Mutating an antibody Fv against a DUF2132 domain-containing protein

The target is a DUF2132 domain-containing protein: MRIFPTEHSMSTAQHNALHGKTLEQILTELVAHYQWHGLAERIDVRCFKSNPTIKSSLTFLRKTPWAREKVEQLYVKLQRQA

The starting Fv, numbered sequentially along each chain, is: VH: QVQLQESGPGLVKPSETLSLTCTVSGFSLSNEIFHWVRQAPGKGLEWLGVIIVRIATFYNTPFTSRLTISVDTSKNQFSLKLSSVTAADTAVYYCAREEDEYFDHWGQGTLVTVSS VL: EIVLTQSPDFQSVTPKEKVTITCRASQSVGTDLHWYQQKPDQSPKLLIKHATTLASGIPSRFSGSGSGTDFTLTINSLEAEDAATYYCQQGYKSPDTFGQGTKLEIK

All structures and binding outcomes here are computational predictions, and none has been measured.

The first variant carries VH E99Y, and predicted affinity falls sharply. In the parent sequence (the best design so far), this CDR-H3 glutamate forms a salt bridge with target Lys55. Tyrosine lacks the charge, which may be why the variant has no reliable binding pose.

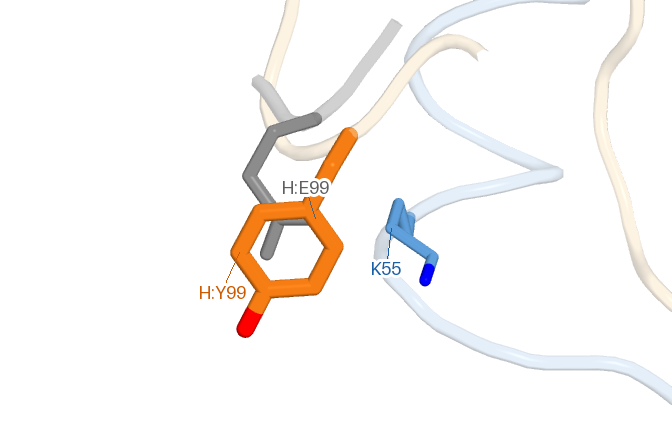
VH E99Y beside target Lys55, with the old side chain in gray, the new one in orange and the target in blue. The close-ups each come from a single predicted structure, whose polar contacts are dashed; only those that persist from model to model count as bonds in the text.

VH F58Y is predicted to be very harmful. Phe58 in CDR-H2 rests against target Phe60 and Lys63, and with tyrosine the complex becomes uncertain. The only addition is a hydroxyl, so this spot may lack room for it or a partner for its hydrogen bonds.

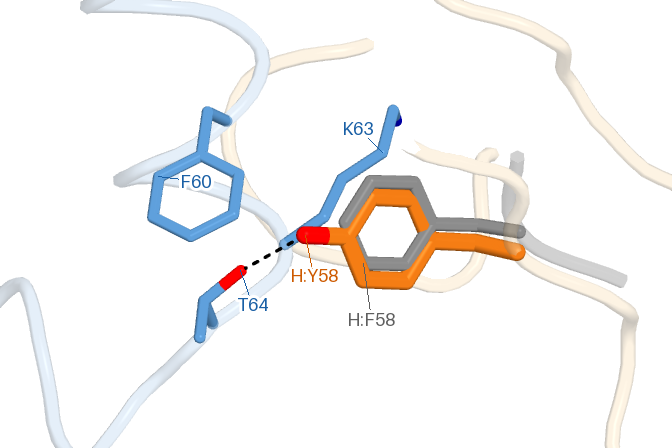
VH F58Y with target Phe60, Lys63 and Thr64.

With VL K93E, predicted affinity is about the same. Lysine and glutamate at this CDR-L3 position both merely graze target Arg62, so reversing the charge creates no salt bridge. Elsewhere, VH Asp100 no longer sits near the like-charged target Glu24, to no evident benefit. The mutation is not kept.

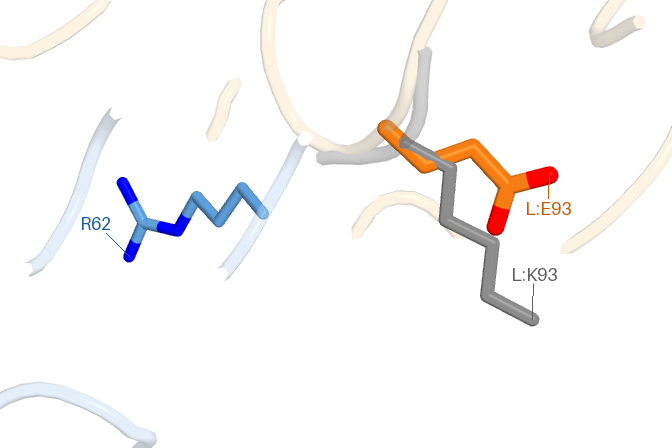
VL K93E with target Arg62.

VL D32Y is predicted to be harmless, though no improvement, and is set aside. This CDR-L1 position trades a salt bridge with target Arg62 for a hydrogen bond to target Glu24, suggesting that the salt bridge is replaceable.

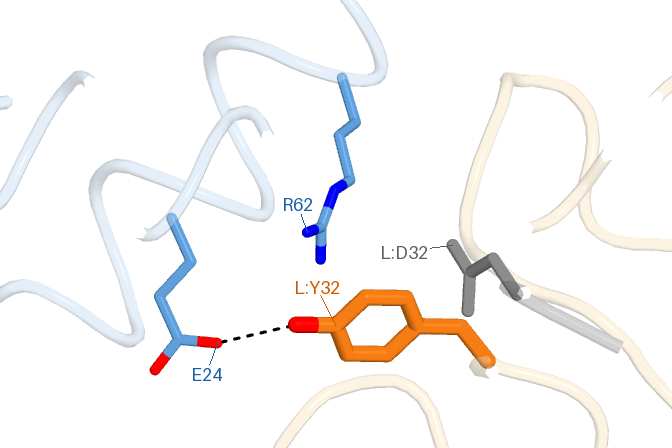
VL D32Y with target Glu24 and Arg62.

VH R54G increases predicted affinity and joins the parent sequence. The CDR-H2 arginine only brushes target Arg46, Ser50 and Asn51, and glycine stays in light contact with Arg46 and Ser50. The salt bridge from VL Asp32 to target Arg62 is lost, so the contacts do not explain the gain. Removing a bulky positive side chain near a target arginine may help.

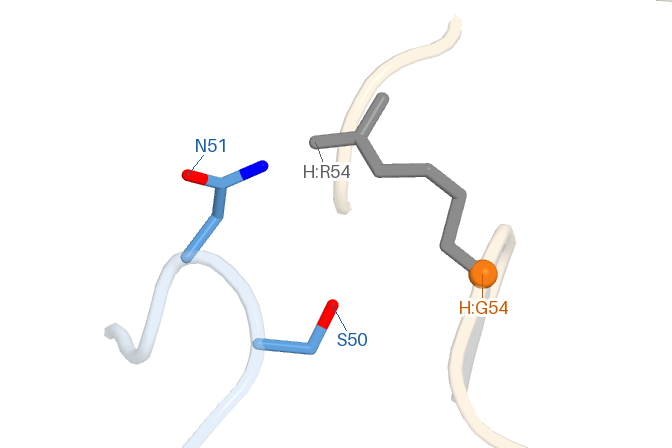
VH R54G with target Ser50 and Asn51.

A variant combining VH S30R, I52W, G54S and F58V is expected to be a much weaker binder. In the parent sequence, VH Ile52 lies against target Ser56, Thr59 and Phe60, and VH Phe58 against Phe60 and Lys63, while positions 30 and 54 make little or no contact. The variant cannot be placed with confidence. Enlarging one packing residue while shrinking another could spoil the fit, but no single mutation can be blamed.

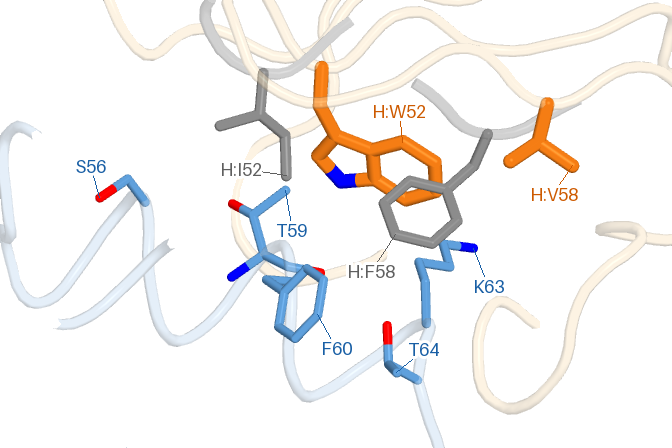
VH I52W and F58V with target Ser56, Thr59, Phe60, Lys63 and Thr64.

With VH E99L, predicted affinity decreases steeply. Leucine cannot reproduce the salt bridge to target Lys55, and no dependable pose emerges. An aliphatic and an aromatic replacement fare alike, which points to the negative charge as the feature that matters.

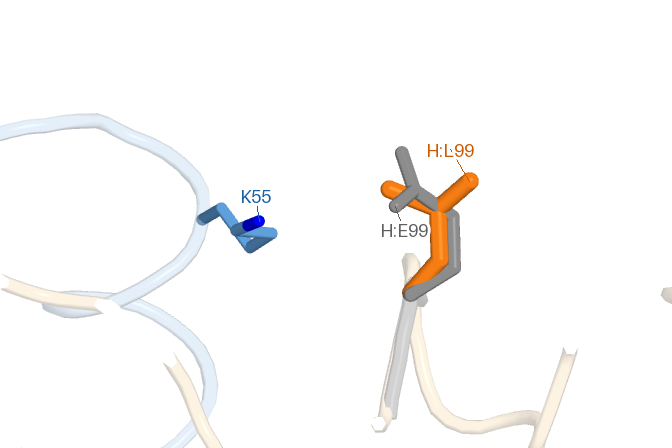
VH E99L with target Lys55.

VL S94G makes predicted affinity rise substantially, and it is carried forward. Serine in CDR-L3 simply rests against target Lys63. With glycine, the loop's backbone hydrogen-bonds to the backbone of target Arg62 and also to Lys63. Having no side chain probably lets the main chain come closer or adopt a shape that serine disfavors.

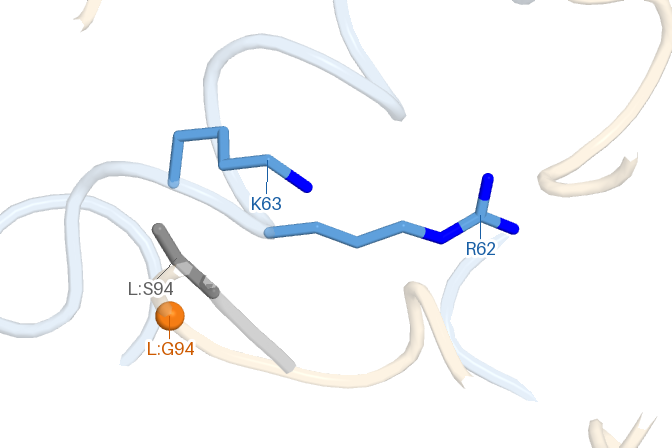
VL S94G with target Arg62 and Lys63.

Together, VH G54K, D100A and E101S and VL G91K are predicted to be strongly harmful. In the current parent sequence, the VH Gly54 backbone hydrogen-bonds to target Arg46 and Ser50, VH Asp100 and Glu101 form salt bridges with target Arg62, and VL Gly91 skims Arg62 and Lys63. The variant has no convincing pose. Removing acids and adding lysines plausibly clashes with this positively charged surface, though the individual effects cannot be separated.

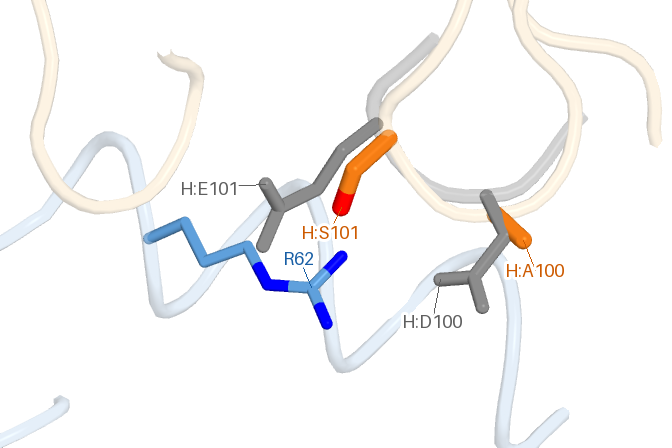
VH D100A and E101S near target Arg62, with the variant laid onto the earlier design's pose.

Combining VH E101D and F103L with VL G91V and Y92H leaves predicted affinity essentially level, and the parent sequence stays. VH Asp101 keeps the salt bridge to target Arg62, and VL His92 keeps the backbone hydrogen bond to target Arg68. VL position 91 remains marginal, and VH position 103 makes no lasting contact.

Nearby changes may cancel out. Target Arg62 pairs with VL Asp32 in place of VH Asp100, while target Lys63 gains packing from VH Val50 and loses its hydrogen bond with VL Gly94.

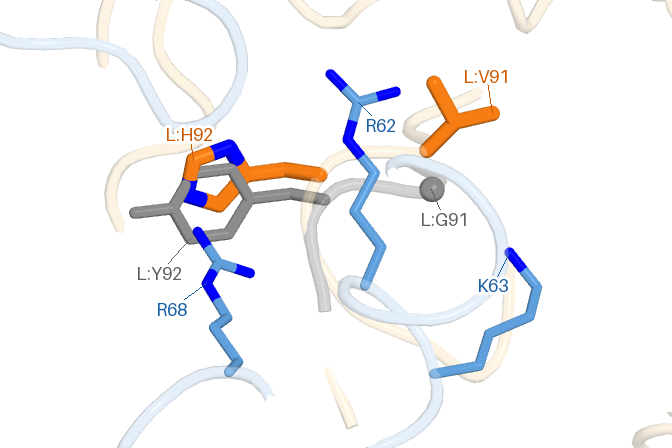
VL Y92H and G91V with target Arg62, Lys63 and Arg68.

VH I33Y brings a large decrease in predicted affinity. Ile33 in CDR-H1 nestles against target Lys55 and Thr59, whereas the tyrosine variant has no trustworthy pose. The longer, rigid side chain may not fit that space.

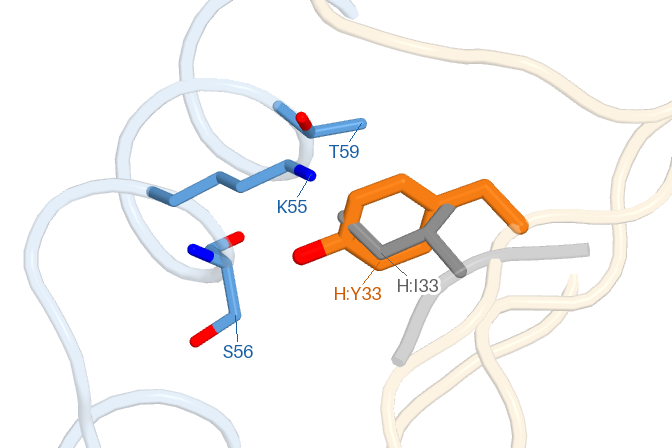
VH I33Y with target Lys55, Ser56 and Thr59.

The VH I33W variant is also expected to be a far weaker binder. Once more, isoleucine's packing against target Lys55 and Thr59 gives way to an uncertain complex. Both aromatic replacements suggest that this site needs a compact side chain.

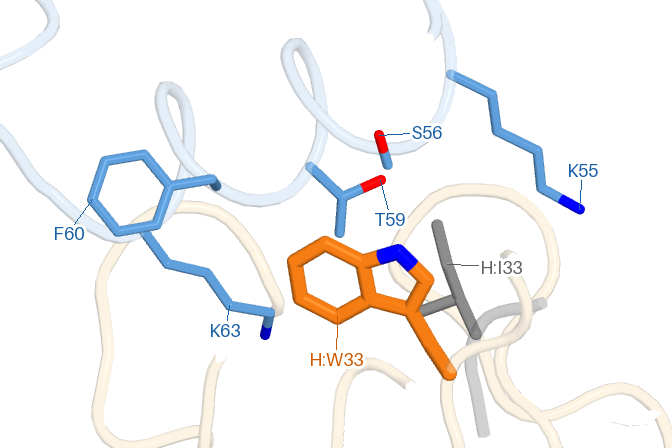
VH I33W with target Lys55, Ser56, Thr59, Phe60 and Lys63.

VH L29V hardly moves predicted affinity and is not adopted here. Neither leucine nor valine at this CDR-H1 position touches the target consistently, which fits the neutral result.

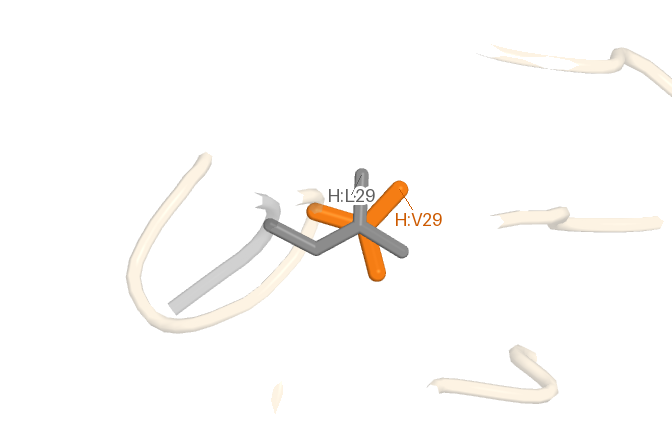
VH L29V, with no target residue close enough to be drawn.

When VH L29V and E32D are combined with VL G91V and K93M, predicted affinity rises, and this variant becomes the parent sequence. The pose shifts, and VL Met93 lies against target Pro65 and Arg68, where lysine only grazed Arg62 and Arg68. VL Val91 remains peripheral, and VH Val29 still has no steady contact. The shorter VH Asp32 gives up glutamate's salt bridge with target Lys55, and the positive VH Arg97 now sits near that lysine. Elsewhere, VH Glu101 gains packing against target Leu58, and VL Asp32 replaces VH Asp100 as a partner of target Arg62.

An uncharged, flexible methionine should suit a proline ring and an arginine better than lysine does. That is a plausible source of the gain, but no variant isolates it, so the credit belongs to the set.

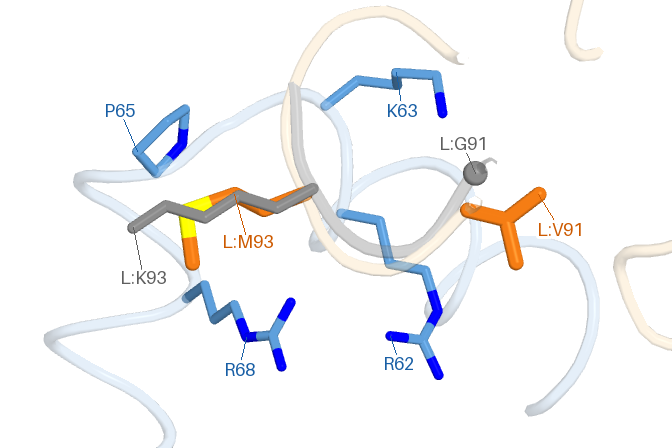
VL K93M and G91V with target Arg62, Lys63, Pro65 and Arg68.

VL G94L is predicted to be severely harmful. The backbone hydrogen bonds to target Arg62 and Lys63 disappear, and the Fv takes a different pose, with Leu94 against target Val76 and its backbone hydrogen-bonded to target Gln73. The original arrangement seems to leave no room for this side chain.

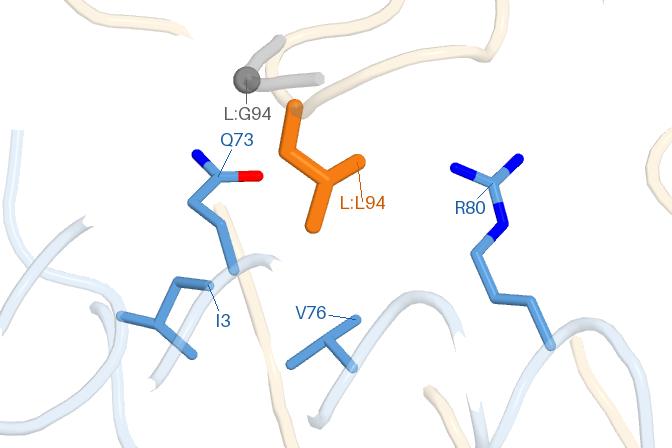
VL G94L with target Ile3, Gln73, Val76 and Arg80, with the old binder laid onto the new pose.

For VH E98L with VL V91I, Y92H and G94S, predicted affinity falls a long way. In the parent sequence, VH Glu98 touches and hydrogen-bonds to target Thr59, VL Tyr92 and Gly94 make backbone hydrogen bonds around target Arg62, Lys63 and Arg68, and VL Val91 brushes Arg62. The variant cannot be docked reliably. Undoing the helpful glycine is one likely cause and losing the Thr59 hydrogen bond another, but neither is tested separately here.

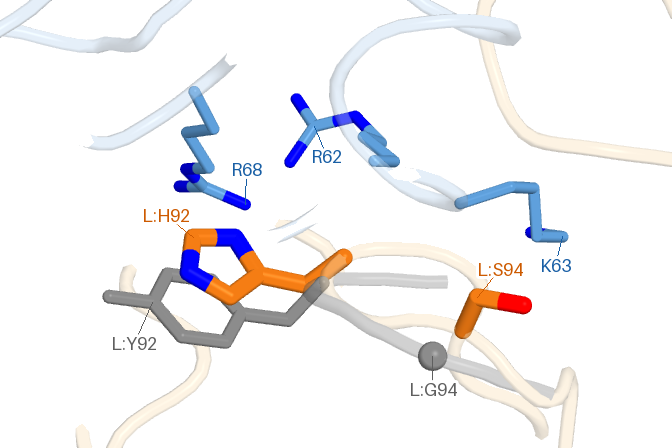
VL Y92H and G94S near target Arg62, Lys63 and Arg68, with the variant laid onto the earlier design's pose.

The VL Y92D variant is expected to bind about as well as the parent sequence, and it is not kept. Aspartate preserves the backbone hydrogen bonds to target Arg62 and Arg68, and exchanges tyrosine's packing against Arg68 for salt bridges with both. The new charge pairs may only offset the lost packing and the cost of shedding water.

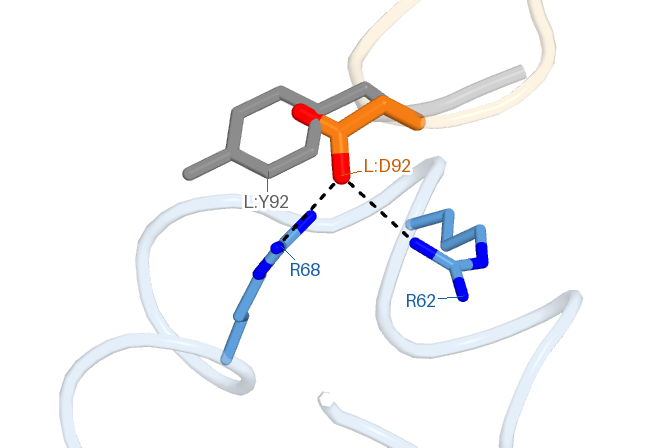
VL Y92D with target Arg62 and Arg68.

VL D32I is predicted to be harmless but brings no gain, so aspartate stays. Isoleucine leans against target Arg62 in place of the salt bridge, and VL Tyr92 gains a hydrogen bond to target Arg68. As with tyrosine at position 32, the charge appears dispensable.

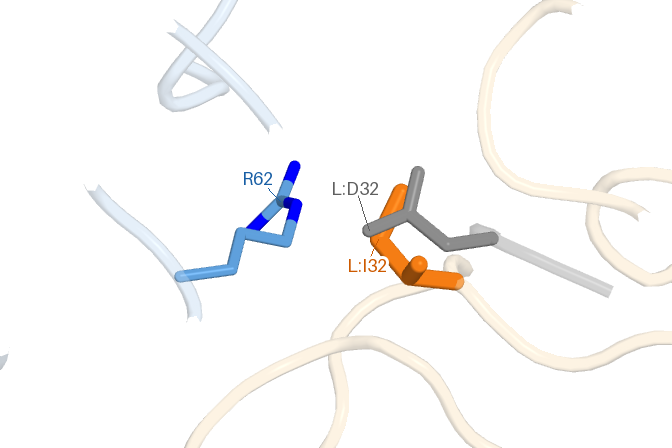
VL D32I with target Arg62.

The best design overall carries VH L29V, E32D and R54G with VL G91V, K93M and S94G. Its interface is modelled with confidence, and it is expected to be a much stronger binder than the starting Fv.

Its sequence is: VH: QVQLQESGPGLVKPSETLSLTCTVSGFSVSNDIFHWVRQAPGKGLEWLGVIIVGIATFYNTPFTSRLTISVDTSKNQFSLKLSSVTAADTAVYYCAREEDEYFDHWGQGTLVTVSS VL: EIVLTQSPDFQSVTPKEKVTITCRASQSVGTDLHWYQQKPDQSPKLLIKHATTLASGIPSRFSGSGSGTDFTLTINSLEAEDAATYYCQQVYMGPDTFGQGTKLEIK

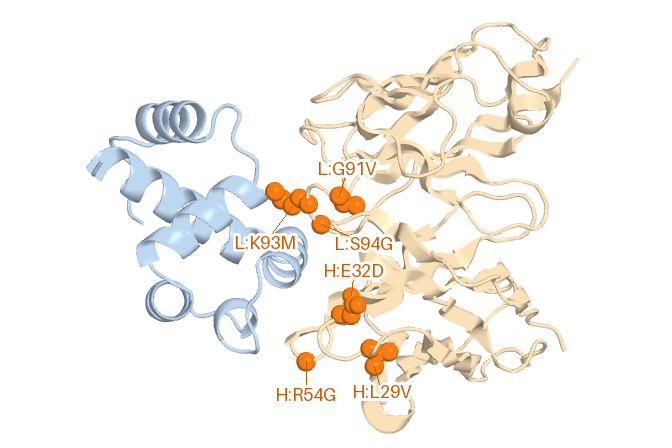
The whole final complex, with the target in pale blue, the binder in pale orange and side chains that differ from the start as orange spheres.

Against this positively charged site, the predictions favor well-placed acids: VH Glu99 at target Lys55, and glutamate or aspartate at VH 101 facing target Arg62. VH Glu98 at target Thr59 and VL Asp96 at target Lys63 also persist, though neither is tested alone. Further negative charge at VL 92 or 93 adds no predicted benefit, and VL 32 accepts quite different side chains.

They also favor closely fitted hydrophobic residues, with VH Ile33, Ile52 and Phe58 along the target helix from Lys55 to Lys63, and possibly VL Met93 against target Pro65. Glycine is preferred at VL 94 and VH 54, where the backbone makes the contacts. The changes to avoid are large aromatics at VH 33, tyrosine at VH 58, loss of the acid at VH 99, a side chain at VL 94 and, probably, positive residues facing the target's arginines and lysines.